The target was the RNA polymerase sigma-70 region 2 domain-containing protein from Bacteroidales, and the binder was a minibinder of 93 residues.

Target sequence: MNSESDIRNFNNLFNEYYSRFVRFAMGYLKDRPVAEDFVSEAFTLYWENRENLLPNTNAPAYILTIVKNKCINHLHHEQIRLRTEKPISAITFII

Starting binder sequence: MKKKTRFSMNLFVLANNYFDVYELDVIEASSKEELKELVNKEVKEFVKKNYKGYEIVSESDLYKVLDYVIGASFVARKKDGTEIKIHVDLVIR

Here is the predicted structure of the unmutated complex.
């Protein structure tokens, strides 16, 4: 059951943070549609879990943590693919 | 000849019940030492501009997150003892 208050809070969070979180995700990713998908998925997960969160949960931080985890996981998979296609030494030289 | 590497710089701030995110300018460096110097400079300028009255009191070394992602962490403090935590991810472009 969704209260009017829950929907209003969700809409406020979305309107306030969506574009900012997409820009944040684009700092990790090169593909804007992927970044938008990750941010949308993060908001969906927040909505689905909202009743399980503690009352003092910082909702934007919670959502961004999901976004960041999705971005890092995506890069991790790209890192594995790049290892098989490019020499590791060329990448690690910089780091 | 050393080739400069481009990094996207993502910054987020945690303080009390406050949180914010920033995408800073792309930075270029040719060594780990130069990168650390540039990151520290950028974060110091960010704090001066956006968090008046705060000073950086703690800086981490650069640490590896992934082959393509380097992290750094900072703490800034106001005279009244209020602290913010600043996290930076540097993503090779």
């Amino acid at each position: 059951m969704n209260s009017e208050s829950d929907i209003r809070n969700f809409n406020n969070l979305f309107n306030e943070y969506y574009s900012r979180f997409v820009r944040f995700a684009m700092g990790y990713l090169k593909d804007r549609p992927v970044a938008e998908d990750f941010v949308s998925e993060a908001f969906t997960l927040y909505w689905e879990n909202r009743e399980n969160l503690l009352p003092n949960t910082n909702a934007p931080a919670y959502i961004l943590t999901i976004v960041k985890n999705k971005c890092i996981n995506h890069l991790h998979h790209e890192q594995i693919r790049l290892r098989t296609e490019k020499p590791i030494s060329a990448i690690t030289f910089i780091i | 000849m050393k080739k400069k590497t481009r990094f996207s710089m993502n910054l987020f701030v945690l303080a009390n019940n406050y949180f914010d995110v920033y995408e800073l300018d792309v930075i270029e460096a040719s060594s780990k030492e130069e990168l650390k110097e540039l990151v520290n400079k950028e974060v110091k300028e960010f704090v001066k501009k956006n968090y008046k009255g705060y000073e950086i009191v703690s800086e981490s070394d650069l640490y590896k997150v992934l082959d393509y992602v380097i992290g750094a962490s900072f703490v800034a403090r106001k005279k009244d003892g209020t602290e913010i935590k600043i996290h930076v991810d540097l993503v090779i472009r």

Every structure and every binding outcome described here was computed by a structure prediction model; none was measured in an assay.

The first trial combined F7L+D20N, both on the binder's N-terminal strands, and the double mutant was a poorer predicted binder than the starting design, which remained the parent. Binder Asp20 had formed a salt bridge with target Arg20, whereas Phe7 had no steady target contact. Asparagine is neutral and cannot form that salt bridge, which may account for part of the drop, although F7L was not tested separately. The model gave no reliable placement for the mutant.

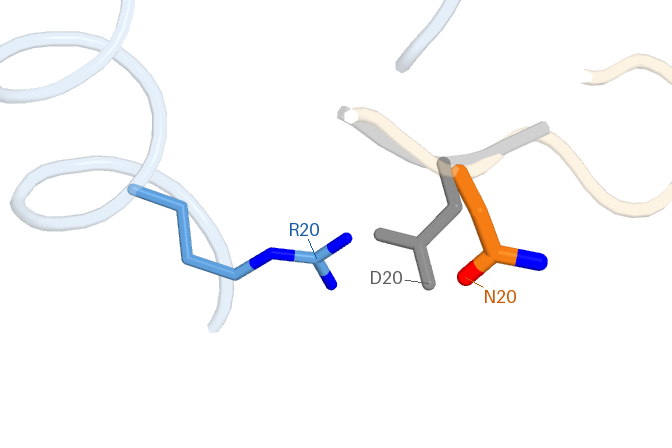
Close-up of D20N, with the old side chain in gray, the new one in orange and target residue Arg20 in blue. Here and below, any dashes link polar atoms that lie close in one sampled model; the text goes by what most predictions agree on, which may be fewer bonds.

The next trial paired N10S on strand 1 with N17Q in the loop that follows. The predicted effect was negative, and the parent was unchanged. Binder Asn10 had lain against target Phe24, Gly27 and Tyr28, and its side chain had hydrogen-bonded to the backbone of Gly27; Asn17 had touched nothing steadily. Serine is shorter than asparagine and probably filled this spot less well, but the new contacts could not be read with confidence, and N17Q may have contributed.

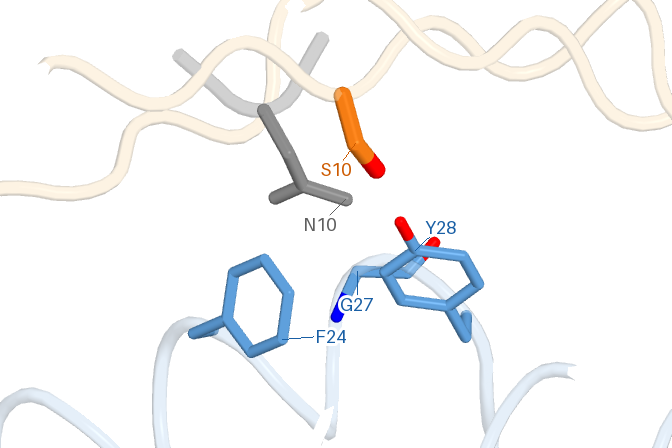
Close-up of N10S, with target residues Phe24, Gly27 and Tyr28.

Y68K+D89F altered a loop and the last strand of the binder. Computed binding went down, so the parent was kept. Tyr68 had rested on target Gln79, while Asp89 had hydrogen-bonded to target Tyr28 and formed a salt bridge with target Lys68. Phenylalanine carries no charge to pair with that lysine, a likely reason for some of the loss. The trial could not separate the two mutations, and the model did not settle on a pose.

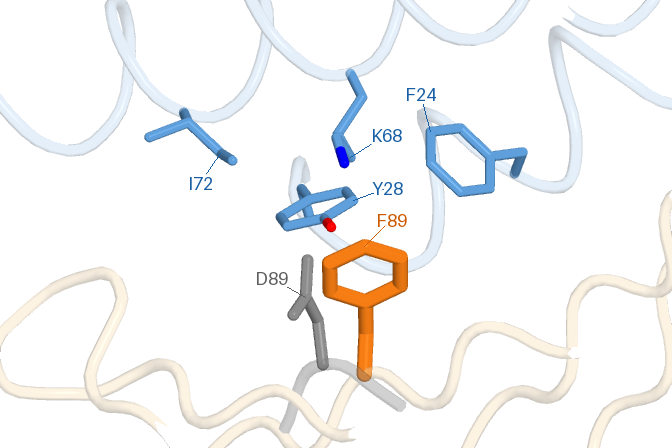
Close-up of D89F, with target residues Phe24, Tyr28, Lys68 and Ile72.

T5V+E23Q+D67P touched strand 1, strand 2 and a loop near the binder's C-terminal half. The triple mutant ranked about level with the parent and was not carried forward. Val5 gained contact with target Ala90 and Phe93, and Gln23 stayed at the margin of the interface, near Arg23, Met26 and Gly27, much as Glu23 had. At position 67, the aspartate's hydrogen bonds to target Gln79, from both backbone and side chain, gave way to slight contact with Gln79 and Ile91. The gain at Val5 may have offset that loss, though this is only an inference.

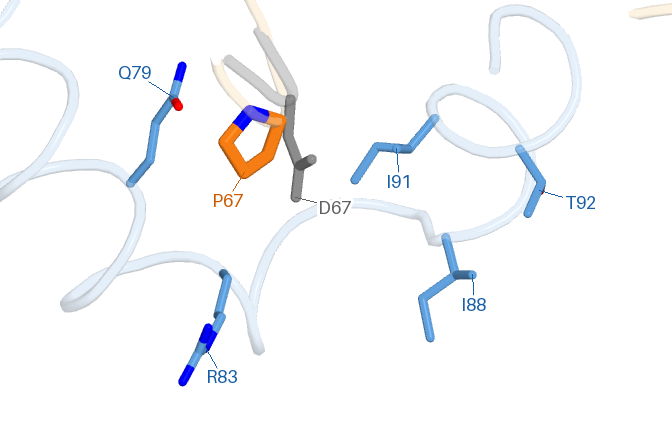
Close-up of D67P, with target residues Gln79, Arg83, Ile88, Ile91 and Thr92.

N10L was then combined with R93Q, at the binder's C-terminal end. By the model, this pair was less likely to bind, and the parent stayed in place. Asn10 had its contacts with Phe24, Gly27 and Tyr28 and its hydrogen bond to the Gly27 backbone; the side chain of Arg93 had hydrogen-bonded to the backbone of target Leu29. Leucine has no polar group with which to replace the asparagine's hydrogen bond, a plausible cost. The effect of R93Q could not be isolated, and neither new side chain was placed reliably.

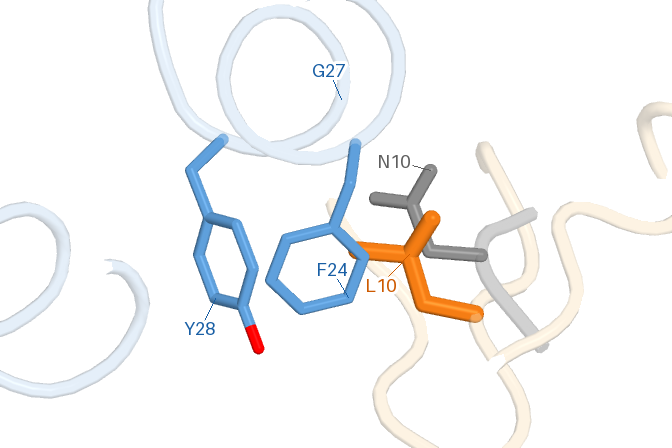
Close-up of N10L, with target residues Phe24, Gly27 and Tyr28.

S8T+L14V+V69W brought together two mutations on strand 1 and one on strand 6. The result ranked worse, leaving the parent as it was. Ser8 had sat against target Gly27, while Leu14 had made only light contact with Ala61 and Val69 with Ile72 and Leu75. Tryptophan is much bulkier than valine and may have been hard to fit at position 69. With no dependable pose and three simultaneous changes, that remained a guess.

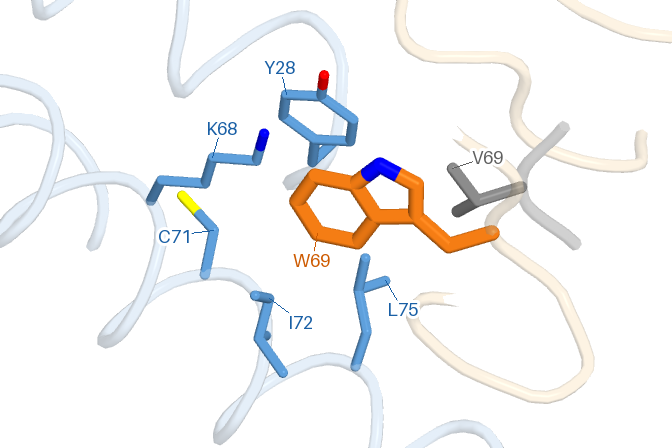
Close-up of V69W, with target residues Tyr28, Lys68, Cys71, Ile72 and Leu75.

F12M+E23D+R93P was also a poorer predicted binder, and the parent was retained. Phe12, on strand 1, had covered target Phe24, Leu64 and Lys68; Glu23 had lightly touched Arg23 and Gly27; Arg93 had hydrogen-bonded through its side chain to the Leu29 backbone. Proline lacks the polar, charged side chain of arginine, so that last bond could not be kept. Methionine also removed an aromatic ring, and the model's uncertain placement left the three effects entangled.

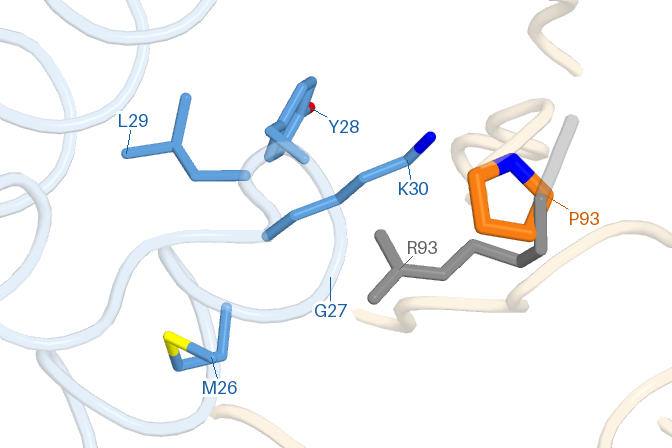
Close-up of R93P, with target residues Met26, Gly27, Tyr28, Leu29 and Lys30.

E59S, a single mutation on strand 4, was a better predicted binder and became the new parent. Neither Glu59 nor Ser59 made steady contact with the target. In the new model, however, binder Leu14 came to rest on target Ala61, and Tyr68 on Ile88. These gains accompanied the improvement, but the contacts do not show how a change at position 59 would have produced them.

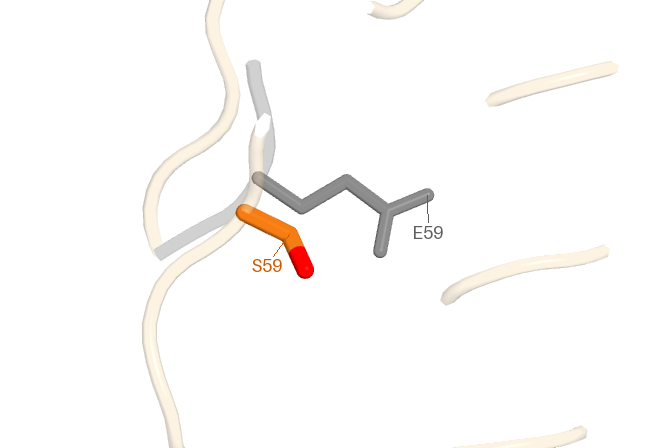
Close-up of E59S, where no target residue is close enough to be drawn.

Y54F+V91I, in a loop and on the last strand, was far more likely to bind, by the model, and replaced the parent. Residue 54 had no steady target contact before or after. Ile91 kept the contact that Val91 had made with target Tyr28, and its larger hydrophobic side chain may have suited that aromatic neighbor better. Elsewhere, Glu23 gained a salt bridge with target Arg23, while Asn10 lost its contact with Gly27. The large gain belongs to the pair, since neither mutation was tried alone.

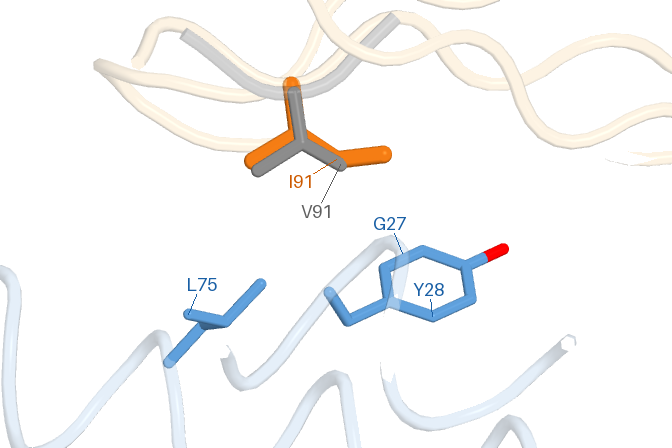
Close-up of V91I, with target residues Gly27, Tyr28 and Leu75.

F12E was tested alone on this new parent. Computed binding went down sharply, and the mutation was not kept. Phe12 had lain against Phe24, Leu64 and Lys68; Glu12 still touched Phe24 and Leu64 and added a salt bridge with Lys68. The new charge pair evidently did not compensate in the prediction, perhaps because a charged side chain suits the hydrophobic Phe24 and Leu64 less well than an aromatic ring. Contacts from Asn10 to Tyr28 and Leu14 to Ala61 also disappeared.

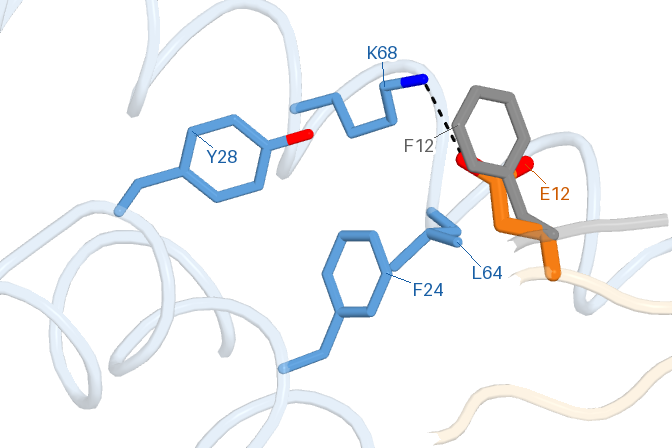
Close-up of F12E, with target residues Phe24, Tyr28, Leu64 and Lys68.

N10L+D67P ranked far worse, so the parent stood. In this parent, the Asn10 side chain hydrogen-bonded to the backbone of Phe24, a bond that leucine could not make, although Leu10 did touch Gly27 and Tyr28. Asp67 had formed a salt bridge with target Arg83 as well as a backbone hydrogen bond to Gln79; Pro67 kept only slight contact with both. Loss of polar and charged partners at two sites is a reasonable explanation, but the shares cannot be divided.

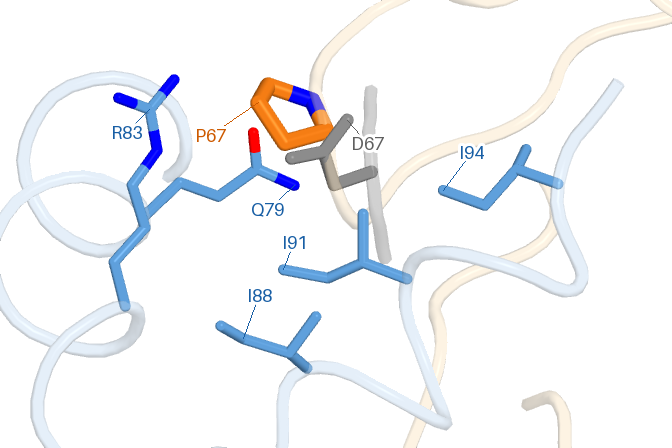
Close-up of D67P, with target residues Gln79, Arg83, Ile88, Ile91 and Ile94.

E23S+K64L+L66I changed strand 2 and two positions on strand 5. The predicted effect was positive, and the triple mutant became the parent. Lys64 had been close to target Arg83, a pairing of like charges; Leu64 instead met Ala90 and Ile91, a more natural match for a hydrophobic side chain. Ile66 kept contact with Ile72 and Leu75 but lost His76. Ser23 gave up the salt bridge with Arg23, yet its backbone hydrogen-bonded to the same residue. The K64L exchange offers the clearest rationale, though no single mutation was isolated.

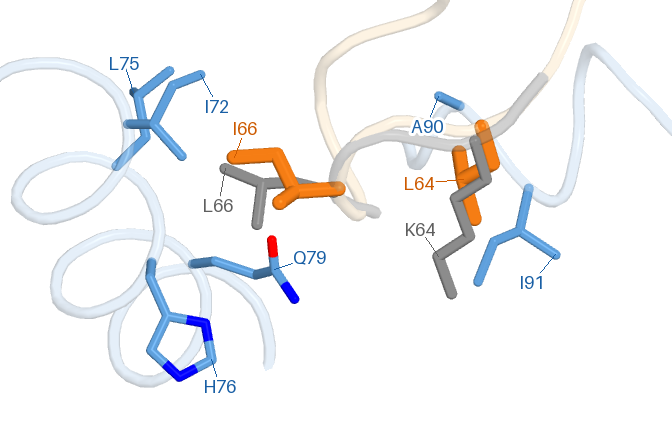
Close-up of L66I and K64L, with target residues Ile72, Leu75, His76, Gln79, Ala90 and Ile91.

T5V+F12E+L38I was a much poorer predicted binder, and the parent was unchanged. Val5 touched Phe93 just as Thr5 had, and residue 38, on the helix, had no steady target contact in either form. Glu12 exchanged contact with Phe24 for contact with Leu64 and a salt bridge with Lys68. Backbone hydrogen bonds from Ala15 and Asn16 to target Asn58 were lost. Replacing the aromatic ring with a charge again seemed the likeliest cause, though the trial alone could not prove it.

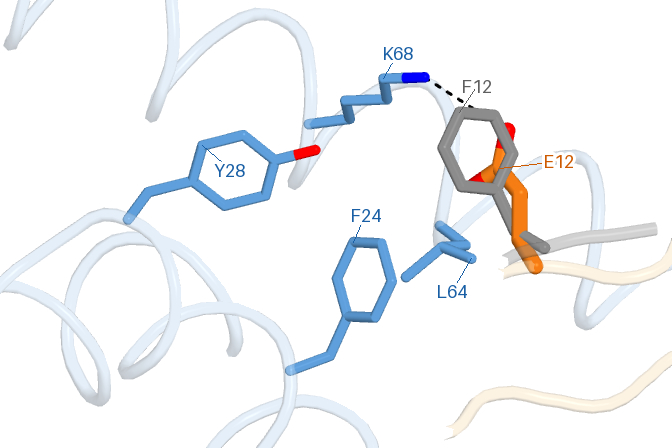
Close-up of F12E, with target residues Phe24, Tyr28, Leu64 and Lys68.

F12E was next made by itself on the same parent, and again it ranked far worse and was set aside. Glu12 touched Phe24 and Leu64 and formed the salt bridge with Lys68, but the backbone hydrogen bonds from Ala15 and Asn16 to Asn58 vanished, as did the Leu14 contact with Ala61. With no companion mutations, the large predicted loss could be assigned to F12E, consistent with a need for an uncharged aromatic side chain here.

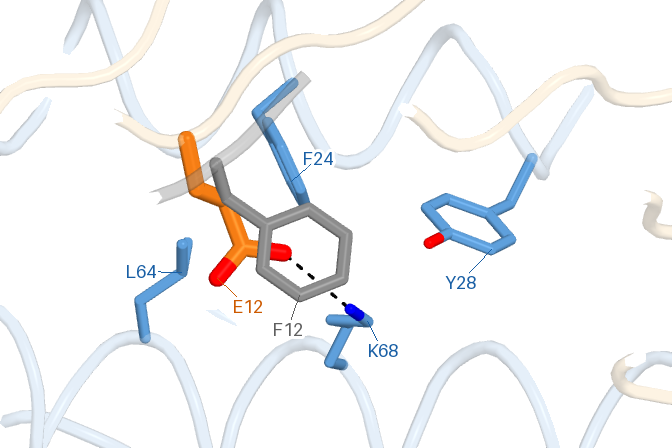
Close-up of F12E in the later parent, with target residues Phe24, Tyr28, Leu64 and Lys68.

T5V+V65I+Y68L left computed binding essentially unchanged, and the parent was retained. Val5 preserved the contact with Phe93, and Ile65 touched Ile72 as lightly as Val65 had. Tyr68 had rested on Gln79 and Leu82; Leu68 made only loose contacts, with Leu75, Gln79, Pro87 and Ala90. Phe12 gained contact with Leu64 while Val21 lost Phe21, so small gains and losses may have balanced.

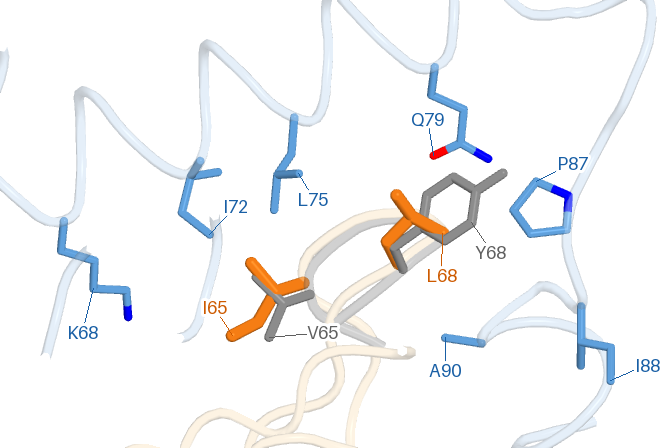
Close-up of Y68L and V65I, with target residues Lys68, Ile72, Leu75, Gln79, Pro87, Ile88 and Ala90.

N10Q, tested alone, was less likely to bind, by the model, and did not replace the parent. Gln10 retained the side-chain hydrogen bond to the Phe24 backbone and the contacts with Phe24 and Tyr28, and even added Gly27. Around it, however, Ser8 lost Gly27, and Val21 lost Arg20 and Phe21. The longer glutamine may have disturbed these neighbors, since its own contacts do not explain the decline.

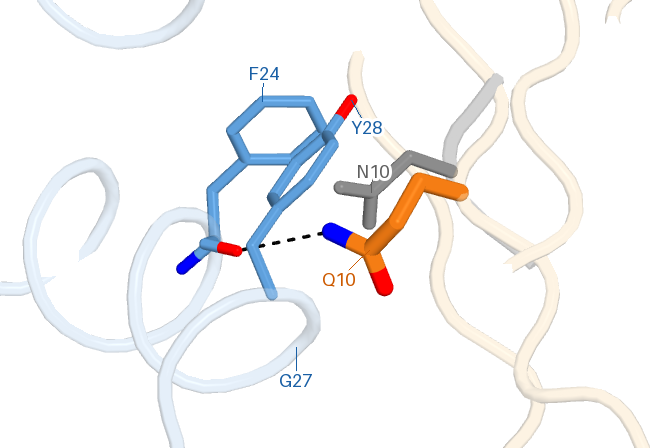
Close-up of N10Q, with target residues Phe24, Gly27 and Tyr28.

The best design was therefore the parent established by E23S+K64L+L66I, which also carried E59S and Y54F+V91I. It ranked far better than the starting design in predicted binding.

Final binder sequence: MKKKTRFSMNLFVLANNYFDVYSLDVIEASSKEELKELVNKEVKEFVKKNYKGFEIVSSSDLYLVIDYVIGASFVARKKDGTEIKIHVDLIIR

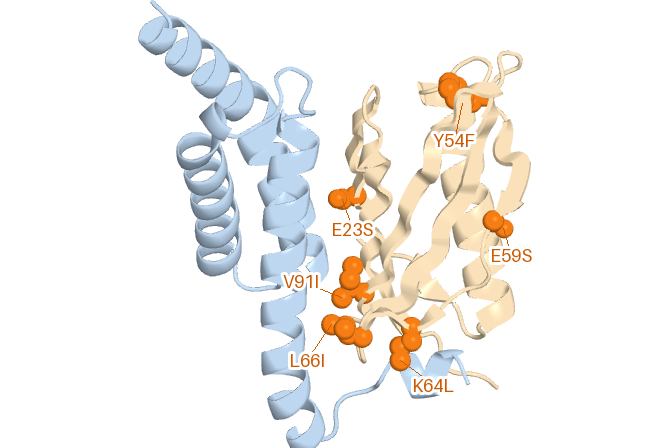
The whole final complex, with the target in pale blue, the binder in pale orange and the side chains that differ from the start as orange spheres.

Taken together, the predictions favored a binder that meets this target with a mostly hydrophobic face bordered by specific polar contacts. The firmest lesson concerned position 12, which faced target Phe24 and Lys68: phenylalanine was preferred, and glutamate was strongly disfavored even though it gained a salt bridge. Position 10 favored asparagine. Glutamine was poorer on its own, while serine and leucine were poorer only in combination with other mutations.

Hydrophobic side chains appeared to suit positions 64 and 66, facing target Ala90, Ile91, Ile72 and Leu75, and position 91, beside Tyr28, but these preferences came from grouped mutations. Acidic residues at positions 20 and 89, opposite target Arg20 and Lys68, and arginine at position 93 seemed worth keeping, again without isolated tests. Positions 5 and 68 appeared more tolerant, since valine and leucine there belonged to neutral combinations. Position 67 remained unresolved: proline was part of one neutral trial and one much poorer one. The predictions therefore advise against placing a charge at position 12, giving up asparagine at position 10, or setting a lysine near target Arg83, the last with less certainty.